# Reading a minibinder interface on the KINB signaling pathway activation protein

A helical glutamate stands out on the target, the KINB signaling pathway activation protein, because both helices of a 64-residue minibinder touch it. Around it lie hydrophobic patches, lysines and more acidic residues.

Target sequence: MNVITNFREKRRAKQITFEKSLLKELKILQLKSQLKDSFSYFIDADTHQRKAREDYCFELAVETYLLGARYSRFGFYGEPIESVKKRSAKETEWLAYLFYSSVFGRRDDIQTEPFNQCKSFLHNWWLDGYVKGERRHRLRLSK

Starting binder: SERRRRLEDQLEVTSSAYRRLLSFTQDVIALGLEEGPNGEQNREFIRFAERMAVKIESLEPALA

Backbone model:
């Protein structure tokens, strides 16, 4: 089951084209570096399974980036970013839960501070997608 | 079981991400951009997509 709740089944060709344009602008090496800097203490122990956990966190961060880009249309239409964050809050918390579970291995008794660290990290990439997505909408309108 | 559901969720998330990255990386290769000014970024995207493909191949038999 896709965590973003089967939205992929409802996608259209326009969405794919938009997402590719956002991937062109994603600084994936920076994402990789920041993931290591923020969570290396917990992920950097030395097995192939840890590499798989890193890759899954990487996938979740890319998903969060694209989520911010998807929601940027509301900001383009004038909605304040704080209100737009609330619209996506359920989806971003679900992604943060999966991210937390991958980094720390726990599914119950979520620790508040580590979970907030995961949310803050993902929010930074949500915001990057949001800003770039809003700019792309603006460029389309000006042309 | 719960373990099987976790593997199913992981496969679904990875497969969704892979298809989006694959489409992008196919464009990168077709345009030769892995050797251009953003080559380092684009090669990392290609390597990431390759790792996801390997992961998917390993998970599908485990769930069959």
């Amino acid at each position: 089951m896709n965590v973003i709740t089967n939205f992929r089944e409802k996608r259209r060709a326009k969405q794919i084209t938009f997402e590719k344009s956002l991937l062109k602008e994603l600084k994936i090496l920076q994402l990789k570096s920041q993931l290591k800097d923020s969570f290396s203490y917990f992920i950097d122990a030395d097995t192939h399974q840890r590499k798989a956990r890193e890759d899954y966190c990487f996938e979740l961060a890319v998903e969060t980036y694209l989520l911010g880009a998807r929601y940027s249309r509301f900001g383009f239409y004038g909605e304040p970013i704080e209100s737009v964050k609330k619209r996506s809050a359920k989806e971003t918390e679900w992604l943060a839960y999966l991210f937390y579970s991958s980094v720390f291995g726990r599914r119950d008794d979520i620790q508040t501070e580590p979970f907030n660290q995961c949310k803050s990290f993902l929010h930074n990439w949500w915001l990057d997608g949001y800003v770039k997505g809003e700019r792309r909408h603006r460029l389309r309108l000006s042309k | 079981s719960e373990r099987r559901r976790r593997l199913e969720d992981q496969l679904e998330v990875t497969s969704s991400a892979y298809r989006r990255l694959l489409s992008f990386t196919q464009d990168v290769i077709a345009l030769g951009l892995e050797e251009g000014p953003n080559g380092e970024q684009n090669r990392e995207f290609i390597r990431f997509a390759e790792r996801m493909a390997v992961k998917i191949e390993s998970l599908e038999p485990a769930l069959a």

All structures and changes in binding here are computed, not measured. Every replacement is made in the binder, and each mutant is compared with the parent sequence, the best design up to that point.

## 1. S23N

Would S23N be a step backward for this binder? Yes, predicted binding worsens greatly. S23, on binder helix 1, hydrogen-bonds to target K20. Asparagine is also polar, but the mutant cannot be placed reliably on the target, so contacts cannot explain the loss.

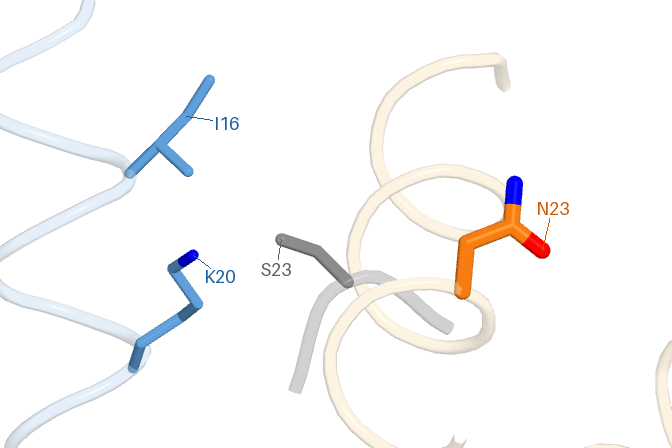
S23N overlaid on the parent's pose, with the old side chain gray, the new one orange, and target I16 and K20 blue. Each close-up shows one of several predicted models, with close polar atoms joined by dashes; the description keeps to bonds found in a majority of the models.

## 2. Q41W

Is it true that Q41W would leave binding unaffected? No, binding is predicted to drop sharply. Q41, on binder helix 2, lies against target K27 and L29 and hydrogen-bonds to the backbone of I28 and L29. The mutant's pose is uncertain, but bulky tryptophan probably cannot reproduce the amide's bonds.

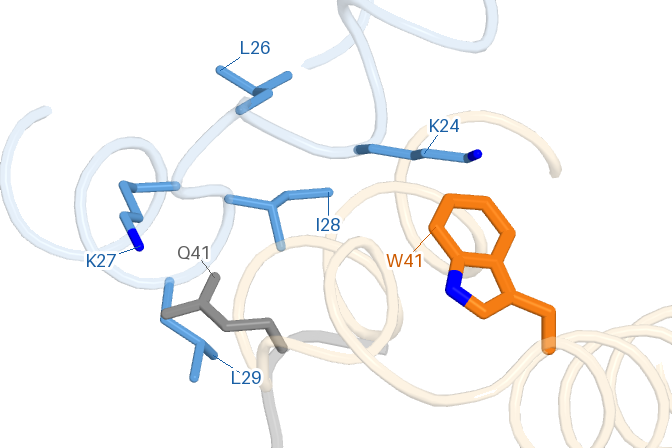
Q41W overlaid on the parent's pose near target K27, I28 and L29.

## 3. Q41R+R51W

Is Q41R+R51W an upgrade over the parent sequence? No, it is a large predicted downgrade, with no dependable pose. Helix 2 gives up both the Q41 amide and R51's salt bridge to target D55, and either loss could be responsible.

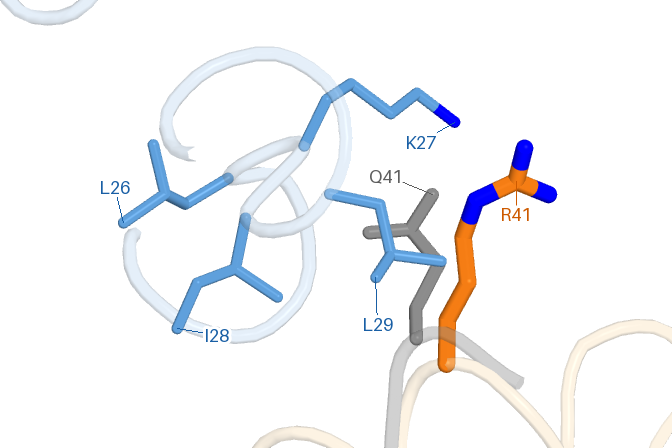
Q41R overlaid on the parent's pose near target L26, K27, I28 and L29.

## 4. F45M

What verdict would you give F45M? Unfavorable; modelled binding goes down. On helix 2, F45 spans target L23, L26 and I28, whereas methionine reaches only I28. A broad ring seems to cover this hydrophobic patch better, even though binder S16 gains a hydrogen bond to target E63 in the mutant.

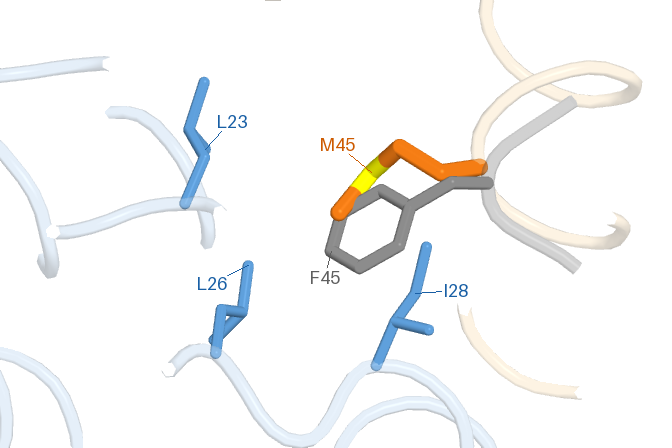
F45M beside target L23, L26 and I28.

## 5. E12P

Would E12P set this binder back? Yes, expected binding falls steeply, and no trustworthy pose emerges. E12 has no lasting contact with the target, so the likely cause is internal: proline lacks a backbone amide hydrogen and may disrupt helix 1.

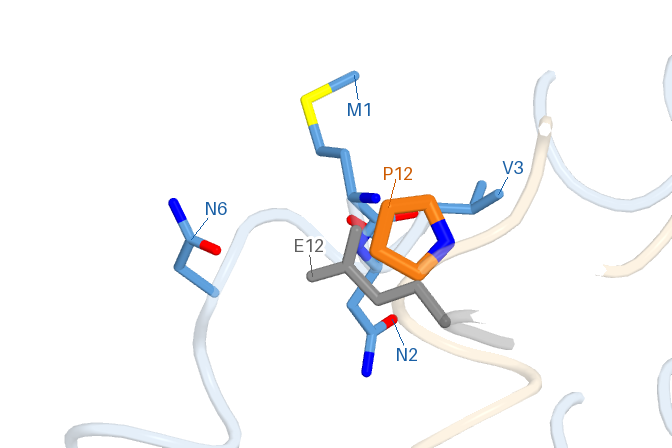
E12P overlaid on the parent's pose near target M1, N2, V3 and N6.

## 6. E12I

Is it true that E12I would make no difference? No, predicted binding rises. Neither side chain touches the target consistently, so there is no direct explanation. Elsewhere, binder Q41 gains contact with target I28, and binder R6 no longer sits near the like charge of target R107. E12I is carried forward.

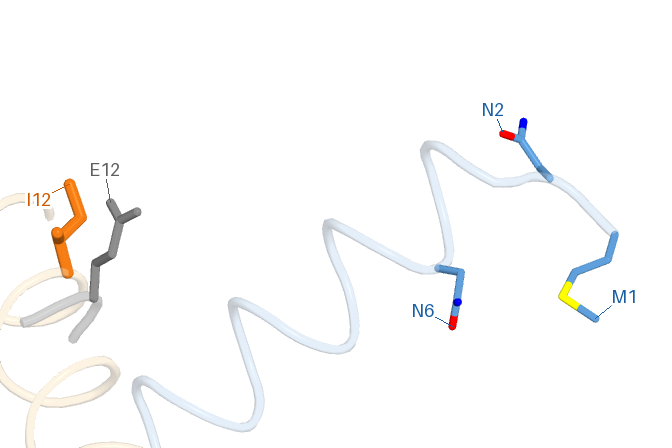
E12I with target M1, N2 and N6.

## 7. R6P+K55R

Is R6P+K55R an upgrade over the parent sequence? No, it is a computed downgrade. On helix 2, R55 keeps lysine's salt bridge to target E59, adds one to D55 and hydrogen-bonds to the A52 backbone. Binder position 6 has no steady partner before or after. Proline in helix 1 may outweigh the added contacts, but the two effects are not separated.

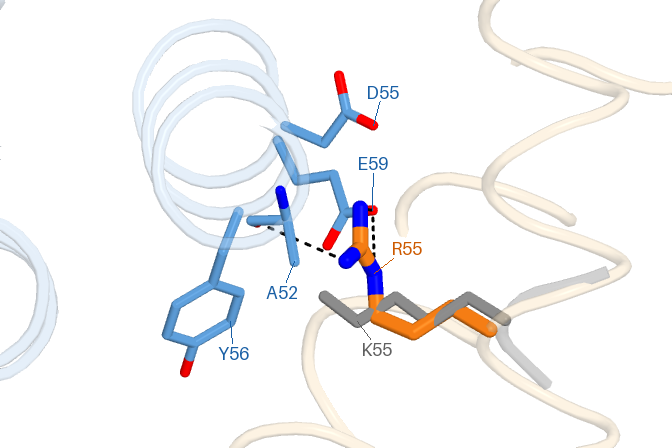
K55R among target A52, D55, Y56 and E59.

## 8. S23N+P61A

What verdict would you give S23N+P61A? Favorable; predicted binding goes up, and both replacements join the parent sequence. N23 trades serine's hydrogen bond to target K20 for packing against I16 and K20. Binder position 61 stays off the interface, though removing proline may steady helix 2. S23N alone fares badly in mutant 1, but that background also lacks E12I, so credit cannot be assigned.

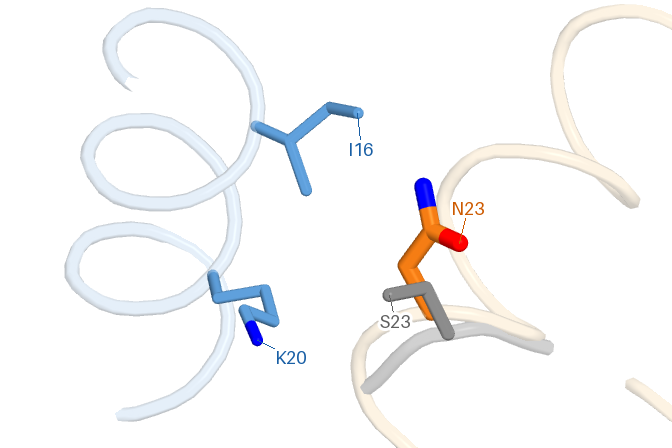
S23N beside target I16 and K20.

## 9. I12E

Would I12E be a step backward? No, the prediction is more like standing still, and the parent keeps I12. Neither residue holds a target contact. The earlier advantage of isoleucine apparently depends on the surrounding sequence.

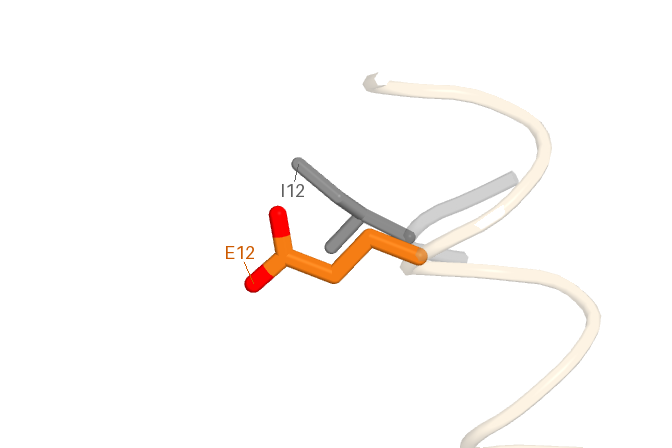
I12E, with no target residue near enough to draw.

## 10. D27G

Is it true that D27G would leave binding unaffected? No, modelled binding drops heavily. On helix 1, D27 rests against target K20 and forms a salt bridge with it, while glycine does neither. The lost charge pair probably matters, and flexible glycine may also loosen the helix.

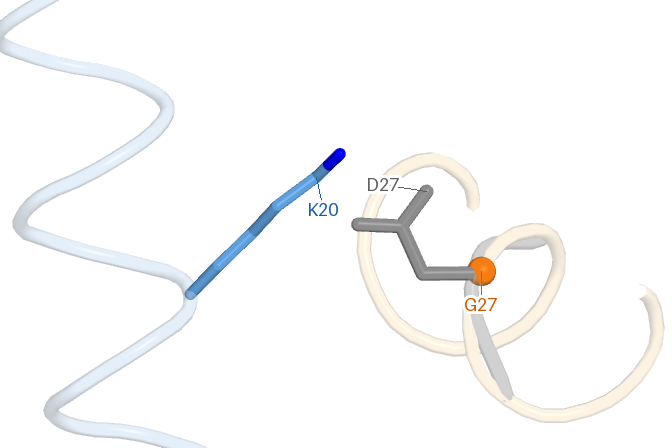
D27G beside target K20.

## 11. K55M

Is K55M an upgrade for binding? No, it is a predicted sideways move, and K55 stays. Methionine exchanges the salt bridge to target E59 for packing against D55 and Y56. Helix 1 meanwhile gains contacts with target E59 and loses others with E19, L23 and Y56. The gains and losses may roughly cancel.

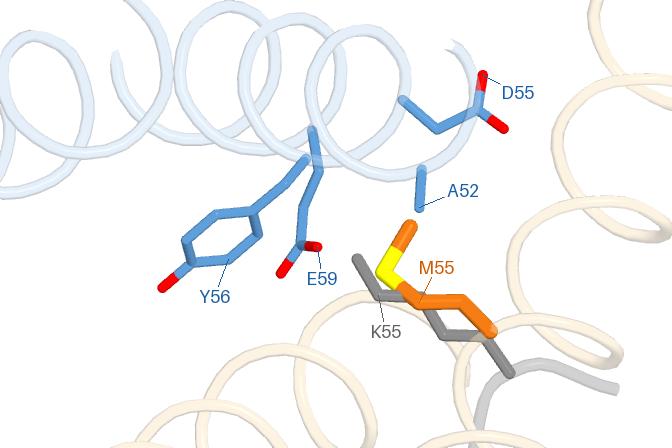
K55M among target A52, D55, Y56 and E59.

## 12. R20H

What verdict does R20H deserve? Favorable; computed binding goes up. On helix 1, R20 forms salt bridges with target E19 and E63 and touches L66. Histidine keeps L66 and hydrogen-bonds to E63, while binder F48 gains contact with target I28. A compact polar ring may fit here better than a long charged chain. R20H is carried forward.

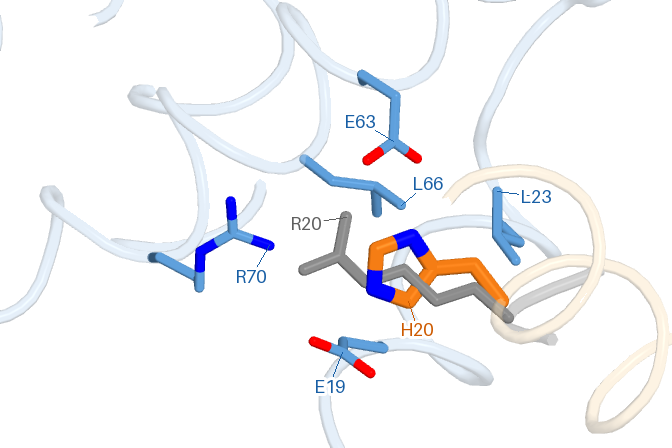
R20H among target E19, L23, E63, L66 and R70.

## 13. I12P

Would I12P be a step backward for this binder? Yes, predicted binding worsens. I12 now grazes target W94, and proline does not. Binder F48 and R51 also lose their packing against target I28 and D55, respectively. As with E12P, a disturbed helix is a plausible cause.

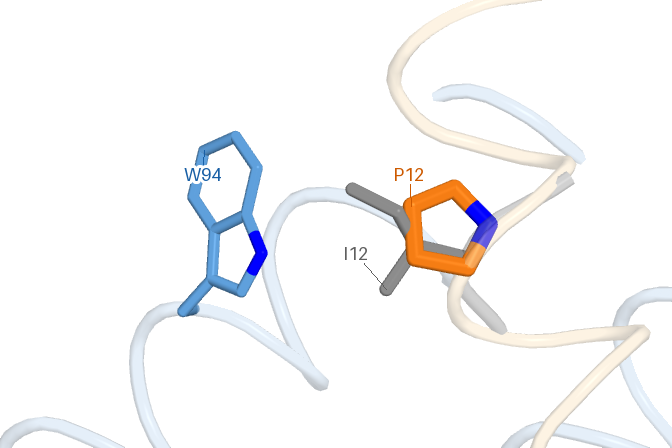
I12P near target W94.

## 14. V13L

Is it true that V13L would leave binding unchanged? No, binding is expected to drop. On helix 1, V13 nestles against target Y56, L60 and W94. Leucine keeps Y56 and L60 but exchanges W94 for E59 and E63, and binder Q41 loses its packing against target I28. The longer nonpolar chain may overshoot the hydrophobic patch into acidic surroundings.

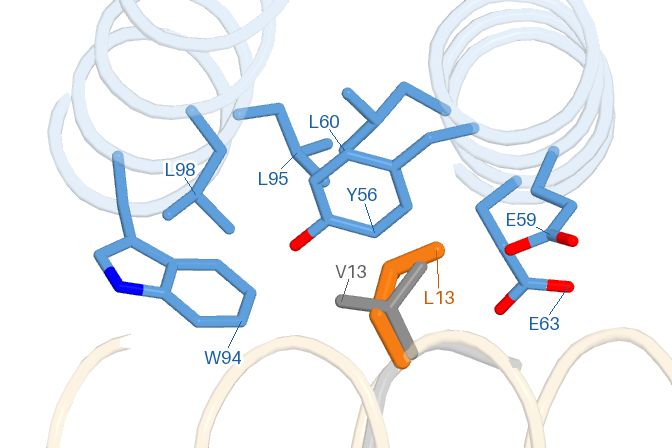
V13L among target Y56, E59, L60, E63 and W94.

## 15. E40I

Is E40I an upgrade over the parent sequence? No, it is modelled as a sideways move and is not kept. On helix 2, E40 leans on target L29, which isoleucine only brushes. Binder F48 and R51 shed some packing too, apparently at little cost.

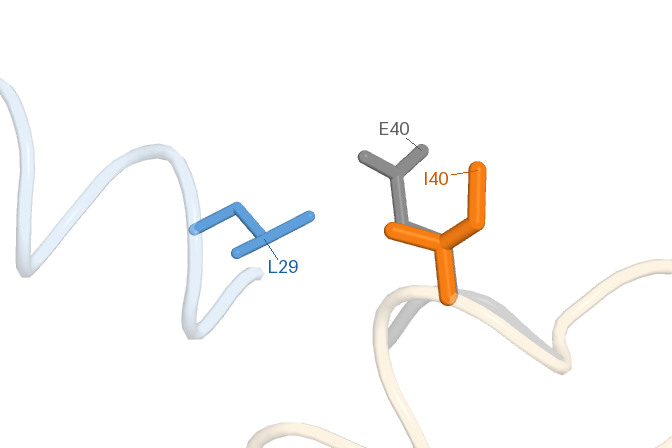
E40I beside target L29.

## 16. D9L+E44I

What verdict would you give D9L+E44I? Strongly unfavorable; predicted binding goes far down, and the mutant has no reliable placement. In the parent, D9 on helix 1 touches target L98, while E44 on helix 2 lies along target I28, L29 and K32 and pairs with K32's charge. Losing that salt bridge is a reasonable suspect, but D9L may contribute.

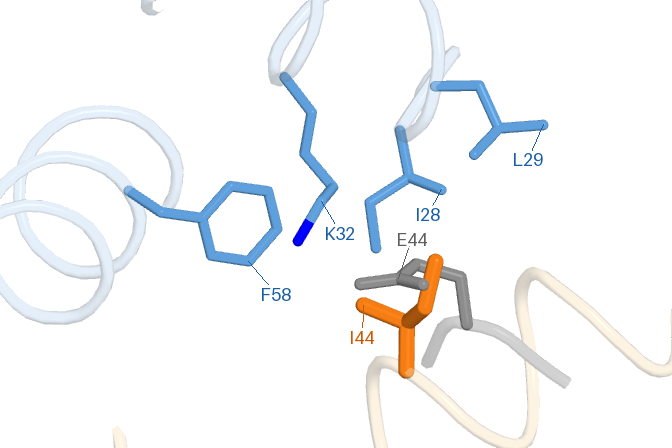
E44I overlaid on the parent's pose near target I28, L29, K32 and F58.

## 17. L21Y

Would L21Y set the binder back? Yes, computed binding worsens greatly. On helix 1, L21 meets target L23, whereas tyrosine lies against F58 and V62 instead. Binder F48 also shifts from target I28 to D55, suggesting that the larger ring crowds the hydrophobic center.

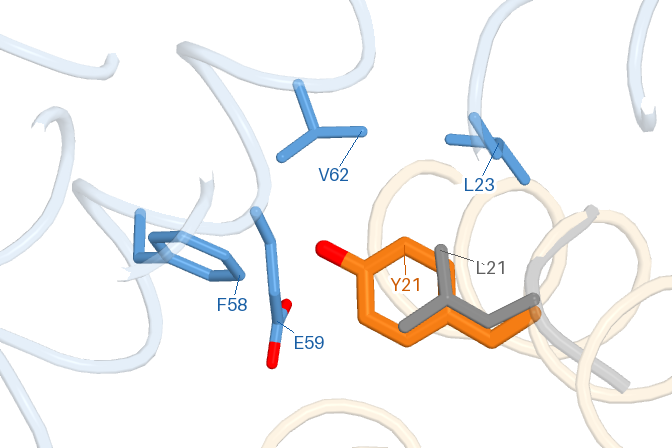
L21Y among target L23, F58, E59 and V62.

## 18. D9A

Is it true that D9A would leave binding unaffected? Yes, predicted binding is essentially unaffected, and the parent keeps D9. Aspartate sits against target L98, while alanine only skims Y56 and L98, so the carboxylate seems dispensable.

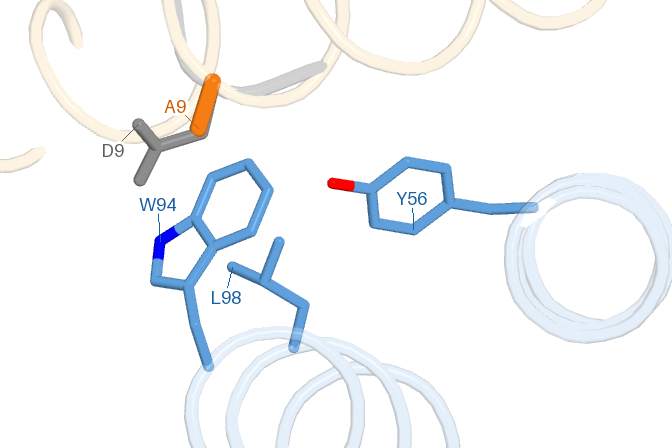
D9A near target Y56, W94 and L98.

## What this target wants from a binder

The best design overall is mutant 12, which carries E12I+R20H+S23N+P61A and is predicted to bind far better than the start, with a confidently modelled interface.

Its sequence: SERRRRLEDQLIVTSSAYRHLLNFTQDVIALGLEEGPNGEQNREFIRFAERMAVKIESLEAALA

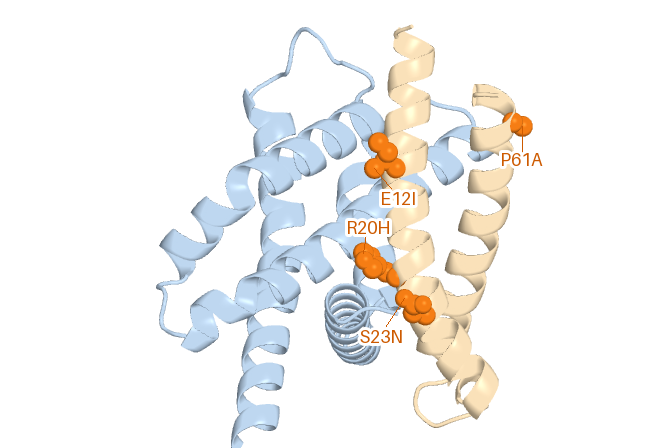
The final complex, with the target pale blue, the binder pale orange and side chains that differ from the start as orange spheres.

The predictions favor closely sized hydrophobic side chains: valine at binder position 13 against target Y56, L60 and W94, leucine at 21 against L23, and phenylalanine at 45 across L23, L26 and I28. Binder T14, A17, F48 and M52 surround target E59, though none is varied here.

Among polar contacts, they favor aspartate at binder position 27 for target K20, glutamine at 41 for the backbone of I28 and L29, and histidine over arginine at 20 beside E63 and L66. Glutamate at 44, paired with target K32, looks worth keeping, although the evidence comes from a double mutant. Likewise, binder N23 is supported only alongside A61. Positions 9, 40 and 55 tolerate alanine, isoleucine and methionine, respectively.

The predictions disfavor proline within helix 1, glycine at 27, and extra bulk at 13, 21 or 41. Intact helices and a close fit appear to matter more than simply adding contacts.